The target is an excinuclease from Acinetobacter.

Target sequence: MSIKNICIAFTLGLSGMASVQAADSMHQFNFKEAVDRAVADGVLDGSVKFYLAGTKSGGQILQKGLVTNKKTNGFGKSAENACDHVLRSALIQFQNTAKSRGANAVTNITSFYKSNETRSTTTYDCAKGTAVAGVTLKGDIAKL

Starting minibinder sequence: NASEEERERRRIRKFSRAIDRFFRENDDPDLSDEELLARAREYMARFLERNGPQFIPLANAFLQDF

Computed backbone of the complex, before any changes:
């Protein structure tokens, strides 16, 4: 473990630096599973439901196109673990805003990394570098 | 050598804790990416002053991810 981590740090110093500078690692993870885990763990209280674009119709849109952009420590962490953590930060922000508006949902959620919109009915995008992981989501505050 | 490996592990752990602290202290939804990067640069400058130049490669990797 430590030897692999040390070699990875060296690799990031020699080959990894070139790779990191050339492109961030973009990952797609299951959105519903991540939301369900966050509710089960008590990070989200369940009062606000989250829907990717194309998966929920109807309701009253109270605020359109709200963006949340979160970063977290990715150093020494897998993309799965770091991305799950930073997604939770983004969802908490959405939950708080929705509750403050008397809403019960965030709908039409898309990934919006560096202002590039990507639609998926199953996944969210997460950027993972050597030391930083980030999630950017765009969505509508809604009353269903 | 085991002693060098242990020193490297300690450096890695210390750096990871510093990154955790940075994001905890700068968890402000109103910060732009540019503002956050500026704060990250200042934080790493102070970290390097305290901890020495052996951390420069890790600090560079951290700043490059923004």
């Amino acid at each position: 473990m430590s030897i692999k981590n040390i070699c990875i740090a060296f690799t990031l110093g020699l080959s990894g630096m070139a790779s990191v500078q050339a492109a961030d690692s973009m990952h797609q993870f299951n959105f519903k599973e991540a939301v369900d885990r966050a509710v089960a763990d008590g990070v989200l209280d369940g009062s606000v439901k989250f829907y990717l674009a194309g998966t929920k119709s109807g309701g009253q849109i109270l605020q359109k196109g709200l963006v949340t952009n979160k970063k977290t420590n990715g150093f020494g962490k897998s993309a799965e673990n770091a991305c799950d953590h930073v997604l939770r930060s983004a969802l908490i922000q959405f939950q708080n805003t929705a509750k403050s508006r008397g809403a019960n949902a965030v709908t039409n959620i898309t990934s919006f990394y560096k202002s590039n919109e990507t639609r998926s009915t199953t996944t969210y995008d997460c950027a993972k570098g050597t030391a930083v992981a980030g999630v950017t989501l765009k969505g509508d505050i809604a009353k269903l | 050598n085991a002693s060098e490996e242990e020193r490297e592990r300690r450096r890695i752990r210390k750096f990871s804790r510093a990154i955790d602290r940075f994001f905890r202290e700068n968890d402000d939804p109103d910060l732009s990416d540019e503002e956050l990067l500026a704060r990250a640069r200042e934080y790493m400058a102070r970290f390097l002053e305290r901890n020495g130049p052996q951390f420069i490669p890790l600090a560079n990797a951290f700043l490059q991810d923004f």

All structures are computer models, and all effects on binding are predicted from them rather than measured.

The first variant carries I19T, in helix 1 of the binder, where I19 rests against target N73 and F75. In short, I19T is predicted to worsen binding. T19 hydrogen-bonds to N73 but no longer packs against F75, and the binder shifts on the target. A polar group is probably a poor substitute for nonpolar contact beside this aromatic ring. The starting design remains the template, the best design so far, to which new mutations are added.

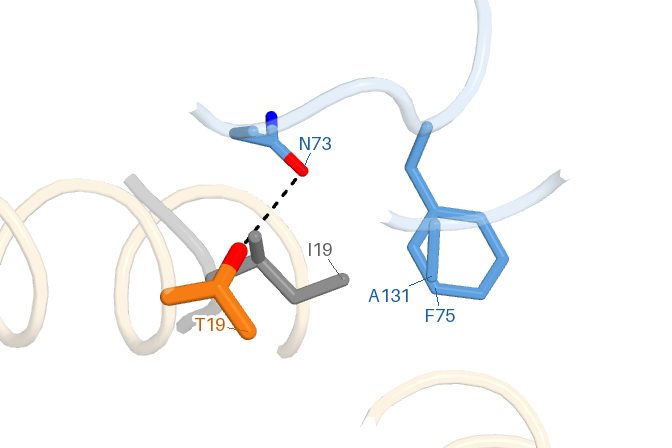
I19T with target N73, F75 and A131, showing the old side chain in gray, the new one in orange and target residues in blue. The close-ups each come from a single predicted structure, whose polar contacts are dashed; only those that persist from model to model count as bonds in the text.

F23S replaces a helix 1 ring that lies across target K71, T72, N73 and V132. From the prediction, it seems that this variant binds far less strongly than the template. No reliable binding arrangement emerges. Serine is presumably too small and polar to cover the surface that phenylalanine buries, and the mutation is dropped.

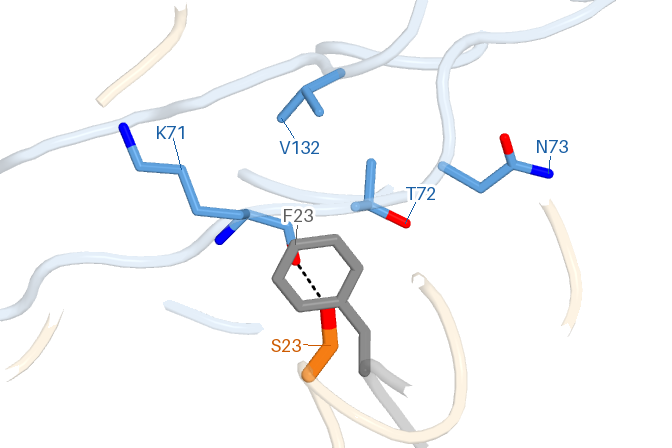
F23S with target K71, T72, N73 and V132.

E8I+F23Y changes the same ring together with binder E8, a helix 1 residue without persistent target contact. All told, the variant is predicted to bind much more weakly and is set aside. The binder again cannot be placed with confidence. The tyrosine hydroxyl may be hard to accommodate, but neither mutation is tested alone.

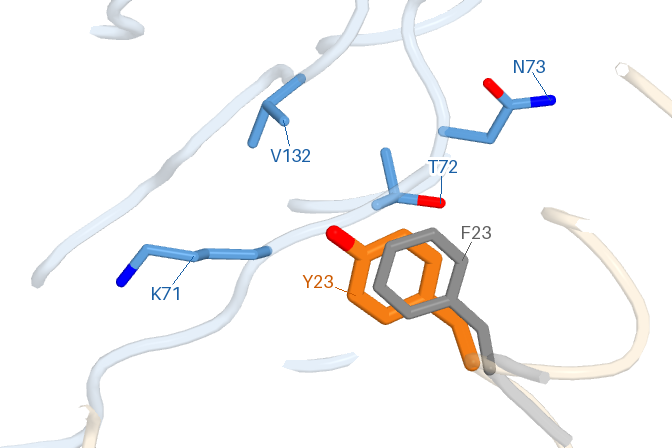
F23Y with target K71, T72, N73 and V132.

F23W puts a larger ring at the position facing target K71, T72, N73 and V132. In this variant, predicted recognition of the target is far poorer. W23 reaches the same residues, but the binder moves and its D65 gains contact with target A131. The indole probably fits only by displacing its surroundings, and F23 stays.

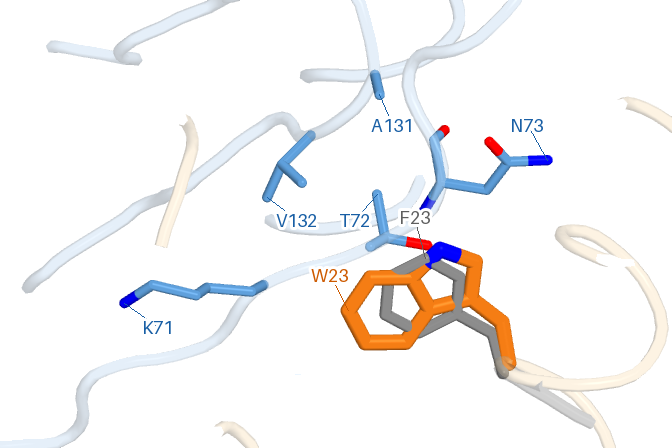
F23W with target K71, T72, N73, A131 and V132, with the old binder superposed on the new pose.

D20S alters a helix 1 aspartate that packs against and hydrogen-bonds to target N73 and forms a salt bridge with target K77. With D20S, the modelled binder appears to bind more tightly. S20 keeps a hydrogen bond to N73, the salt bridge disappears, and the binder repositions. A smaller, neutral side chain may let the helix settle while costing less to remove from water. D20S enters the template.

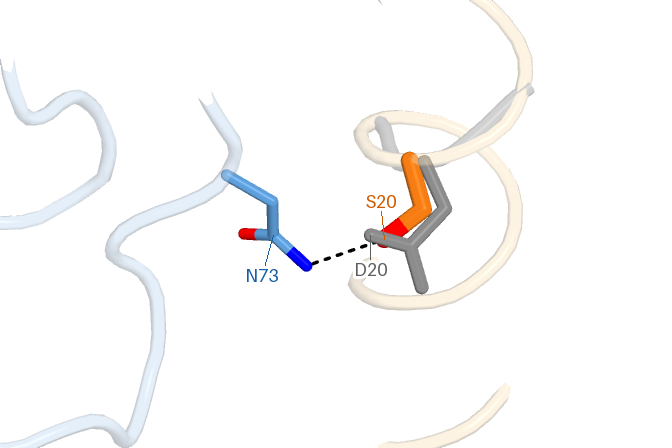
D20S with target N73, with the old binder superposed on the new pose.

In F15I+Q64R, both original residues make marginal contact: F15 in helix 1 with target F75, and Q64 in helix 3 with target A22. The short version is that better binding is expected. Binder I15 and I19 now pack against F75, whereas R64 only grazes target A23. Binder S16 and S20 lose their hydrogen bonds to target N73. Closer nonpolar packing around F75 may outweigh that loss, although the contributions of the mutations cannot be separated. Both are carried forward.

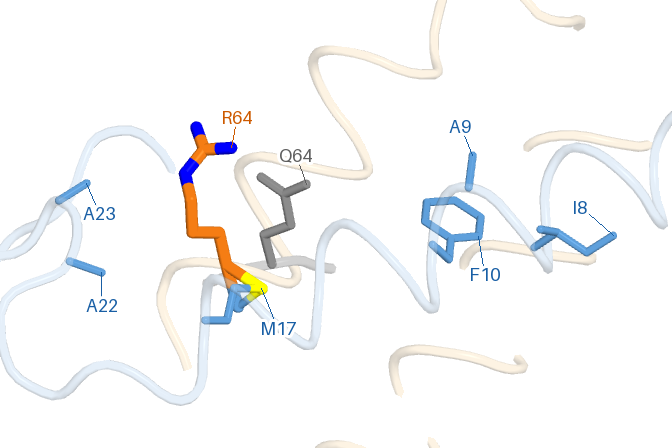
Q64R with target I8, A9, F10, M17, A22 and A23.

R50E reverses the charge of a helix 2 residue that has no lasting contact with the target. It seems from the model that this variant binds about as strongly as the template. E50 likewise finds no partner, which probably explains why its charge matters little. The template keeps R50.

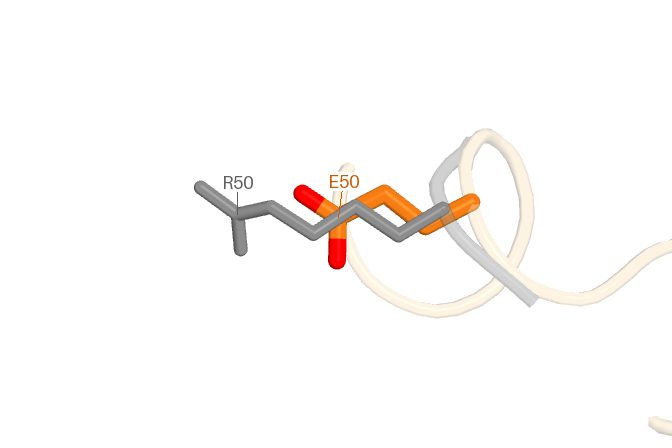
R50E, with no target residue near enough to be drawn.

D27E lengthens a binder loop residue that forms a salt bridge with target K70. Overall, the variant is computed to bind more weakly. E27 retains the negative charge but only brushes K70, suggesting that the salt bridge depends on side-chain length as well as charge. D27 is retained.

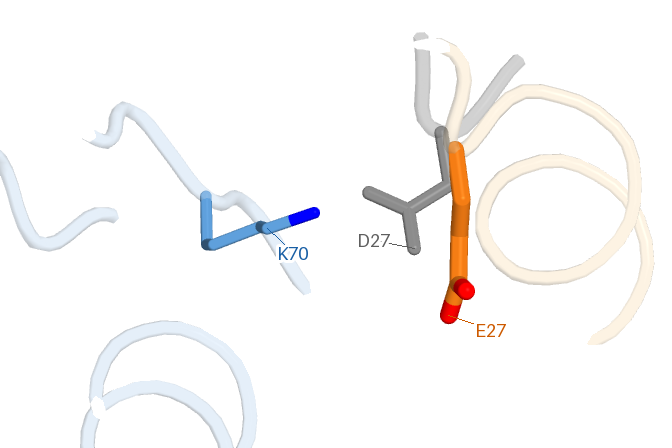
D27E with target K70.

F23W is next made in the current template, where F23 contacts target K71, T72 and V132. Predicted recognition of the target is much poorer. W23 keeps these partners, but binder L36 and F66 lose their packing against K71. The larger ring may crowd its neighbours, consistent with its behaviour in the starting design. The template is unchanged.

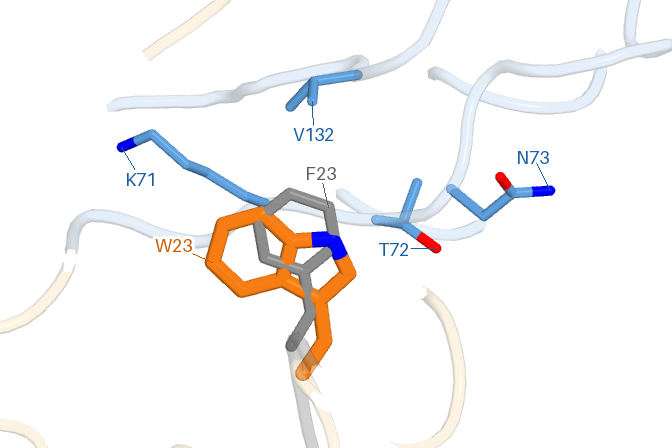
F23W with target K71, T72, N73 and V132.

N60L places a nonpolar side chain in helix 3, where N60 sits against target F10. With N60L, the binder is predicted to hold the target about as tightly as before. Its placement shifts, and L60 has no consistent target contact. The contact with F10 therefore seems dispensable, and the mutation is not adopted.

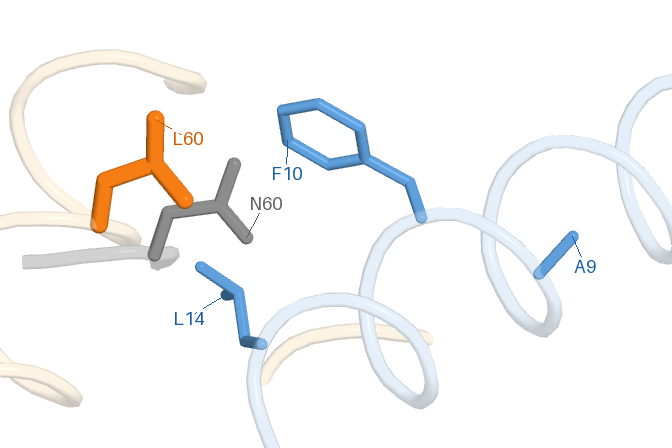
N60L with target A9, F10 and L14.

D27R reverses the charge of the loop aspartate paired with target K70. In brief, worse binding is predicted. The salt bridge is lost and R27 scarcely meets K70, whose like charge probably repels it. Binder S16 and S20 regain hydrogen bonds to target N73, apparently without making up the loss, and the template keeps D27.

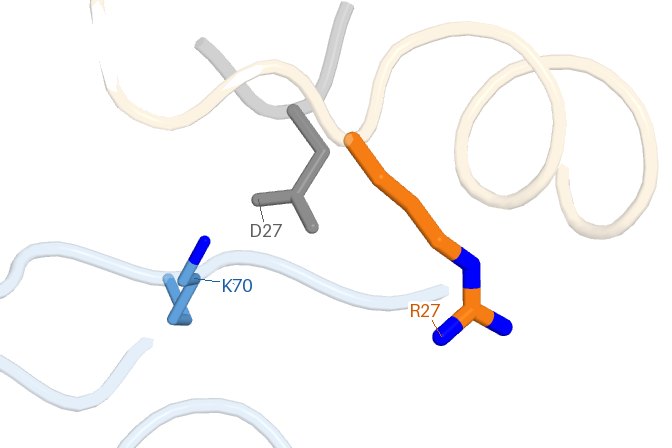
D27R with target K70.

D33W replaces a helix 2 aspartate that hydrogen-bonds to target N69 and forms a salt bridge with target K71. The modelled variant seems to bind less strongly than the template. W33 makes no stable target contact, and the binder moves. The likely cause is the loss of polar interactions that a bulky, uncharged ring does not replace. D33 stays.

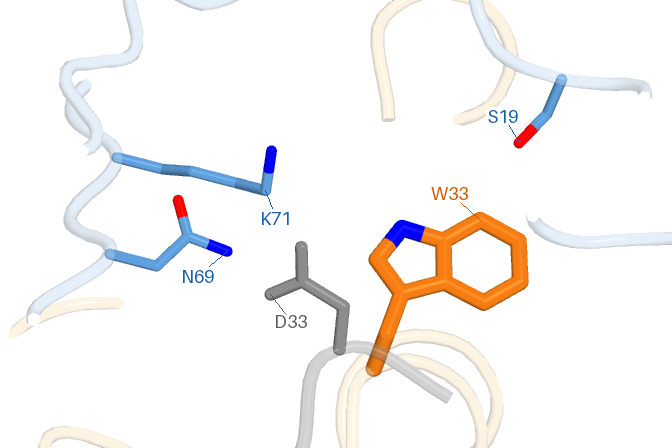
D33W with target S19, N69 and K71.

I12K introduces a charge in helix 1, where I12 leans on target F75. All told, the variant is expected to bind more weakly and is not kept. K12 still contacts F75, and binder S16 and S20 recover hydrogen bonds to target N73. However, binder I19 loses its packing with F75, as does binder L36 with target K71. Lysine may disturb the nonpolar cluster around F75.

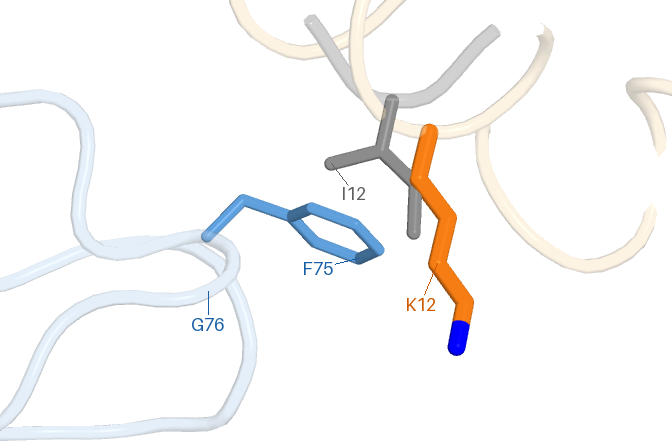
I12K with target F75 and G76.

R41E+I56L changes residues in helices 2 and 3, respectively, neither of which consistently touches the target. In this variant, predicted recognition is essentially unchanged. E41 lies against target C7, and L56 skims target I6. These contacts near the target's N terminus seem to add little, although opposing effects could cancel. Neither mutation is carried forward.

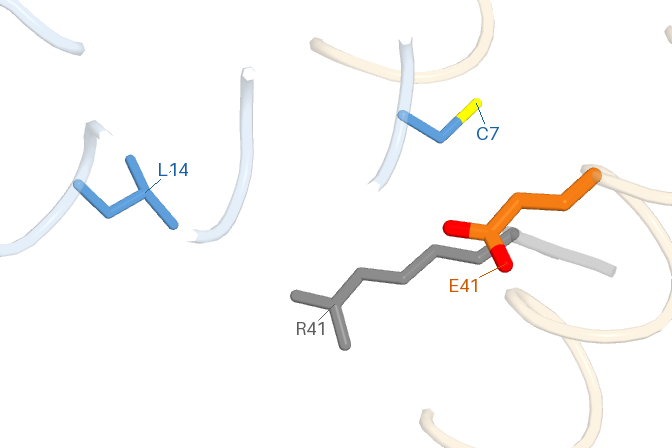
R41E with target C7 and L14.

R64M removes the charge from the helix 3 residue that lightly touches target A23. With R64M, the binder appears in the model to bind about as tightly as the template. M64 makes only glancing contact with target S19, so the position is probably too peripheral to matter much. R64 remains.

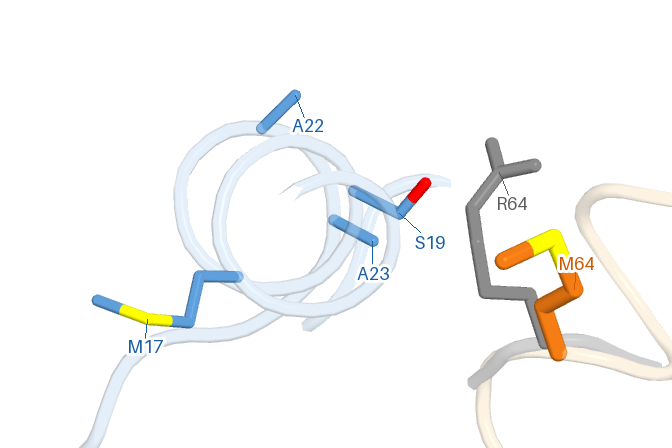
R64M with target M17, S19, A22 and A23.

I19A shortens the helix 1 side chain that packs against target N73 and F75. The short version for I19A is a prediction of better binding. A19 keeps both contacts, and binder S16 now hydrogen-bonds to N73, through both backbone and side chain, and to the backbone of F75. Binder L36 loses contact with target K71. Alanine is small, nonpolar and favourable in helices, and may let helix 1 approach more closely. Threonine, tried in the starting design, instead keeps the branching of isoleucine and adds polarity. I19A is kept.

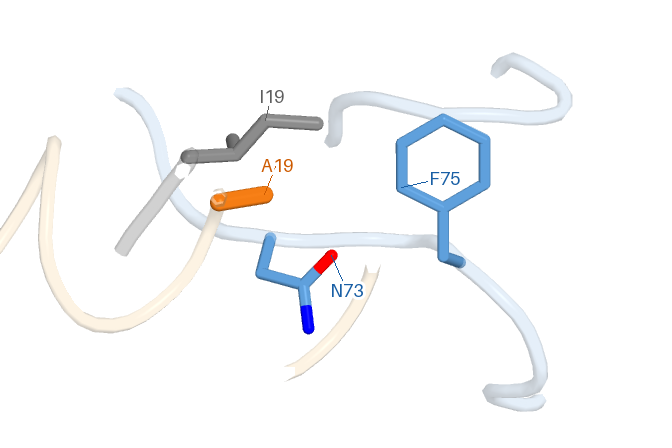
I19A with target N73 and F75.

The best design of the series is F15I+I19A+D20S+Q64R, which has a confidently modelled interface and is predicted to bind far better than the starting design.

Final sequence: NASEEERERRRIRKISRAASRFFRENDDPDLSDEELLARAREYMARFLERNGPQFIPLANAFLRDF

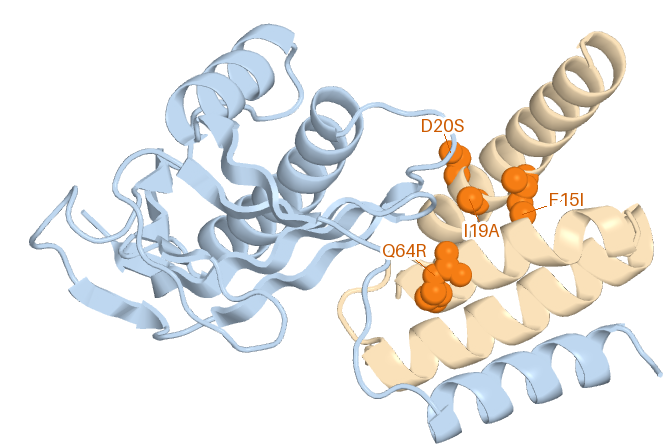
The final complex, with the target in pale blue, the binder in pale orange and side chains that differ from the start as orange spheres.

The predictions favour a binder that lays helix 1 along target K71 to F75. Binder position 23 is the most sensitive of those tested and calls for phenylalanine against target K71, T72, N73 and V132. Serine and tryptophan are strongly disfavoured there, as is tyrosine when combined with E8I. Target F75 is best surrounded by nonpolar side chains, supplied in the final binder by I15, A19, L58 and F62. Nearby, small residues are favoured: alanine at binder position 19, and serine at 20, which joins S16 in hydrogen-bonding to target N73. Threonine at binder position 19 and lysine at 12 are best avoided.

The models also favour aspartates at binder positions 27 and 33, paired with target K70 and K71. Lengthening D27, reversing its charge or replacing D33 with tryptophan weakens predicted binding. Binder F62, D65 and F66 cover the region around target V132, with D65 hydrogen-bonding to the backbone of target T130 to V132, although no variant tests these positions. The changes tried at binder positions 41, 50, 56 and 60, like R64M, make little difference. Predicted binding thus rests mainly on a closely fitting phenylalanine, well-placed aspartates and compact side chains beside target N73 and F75.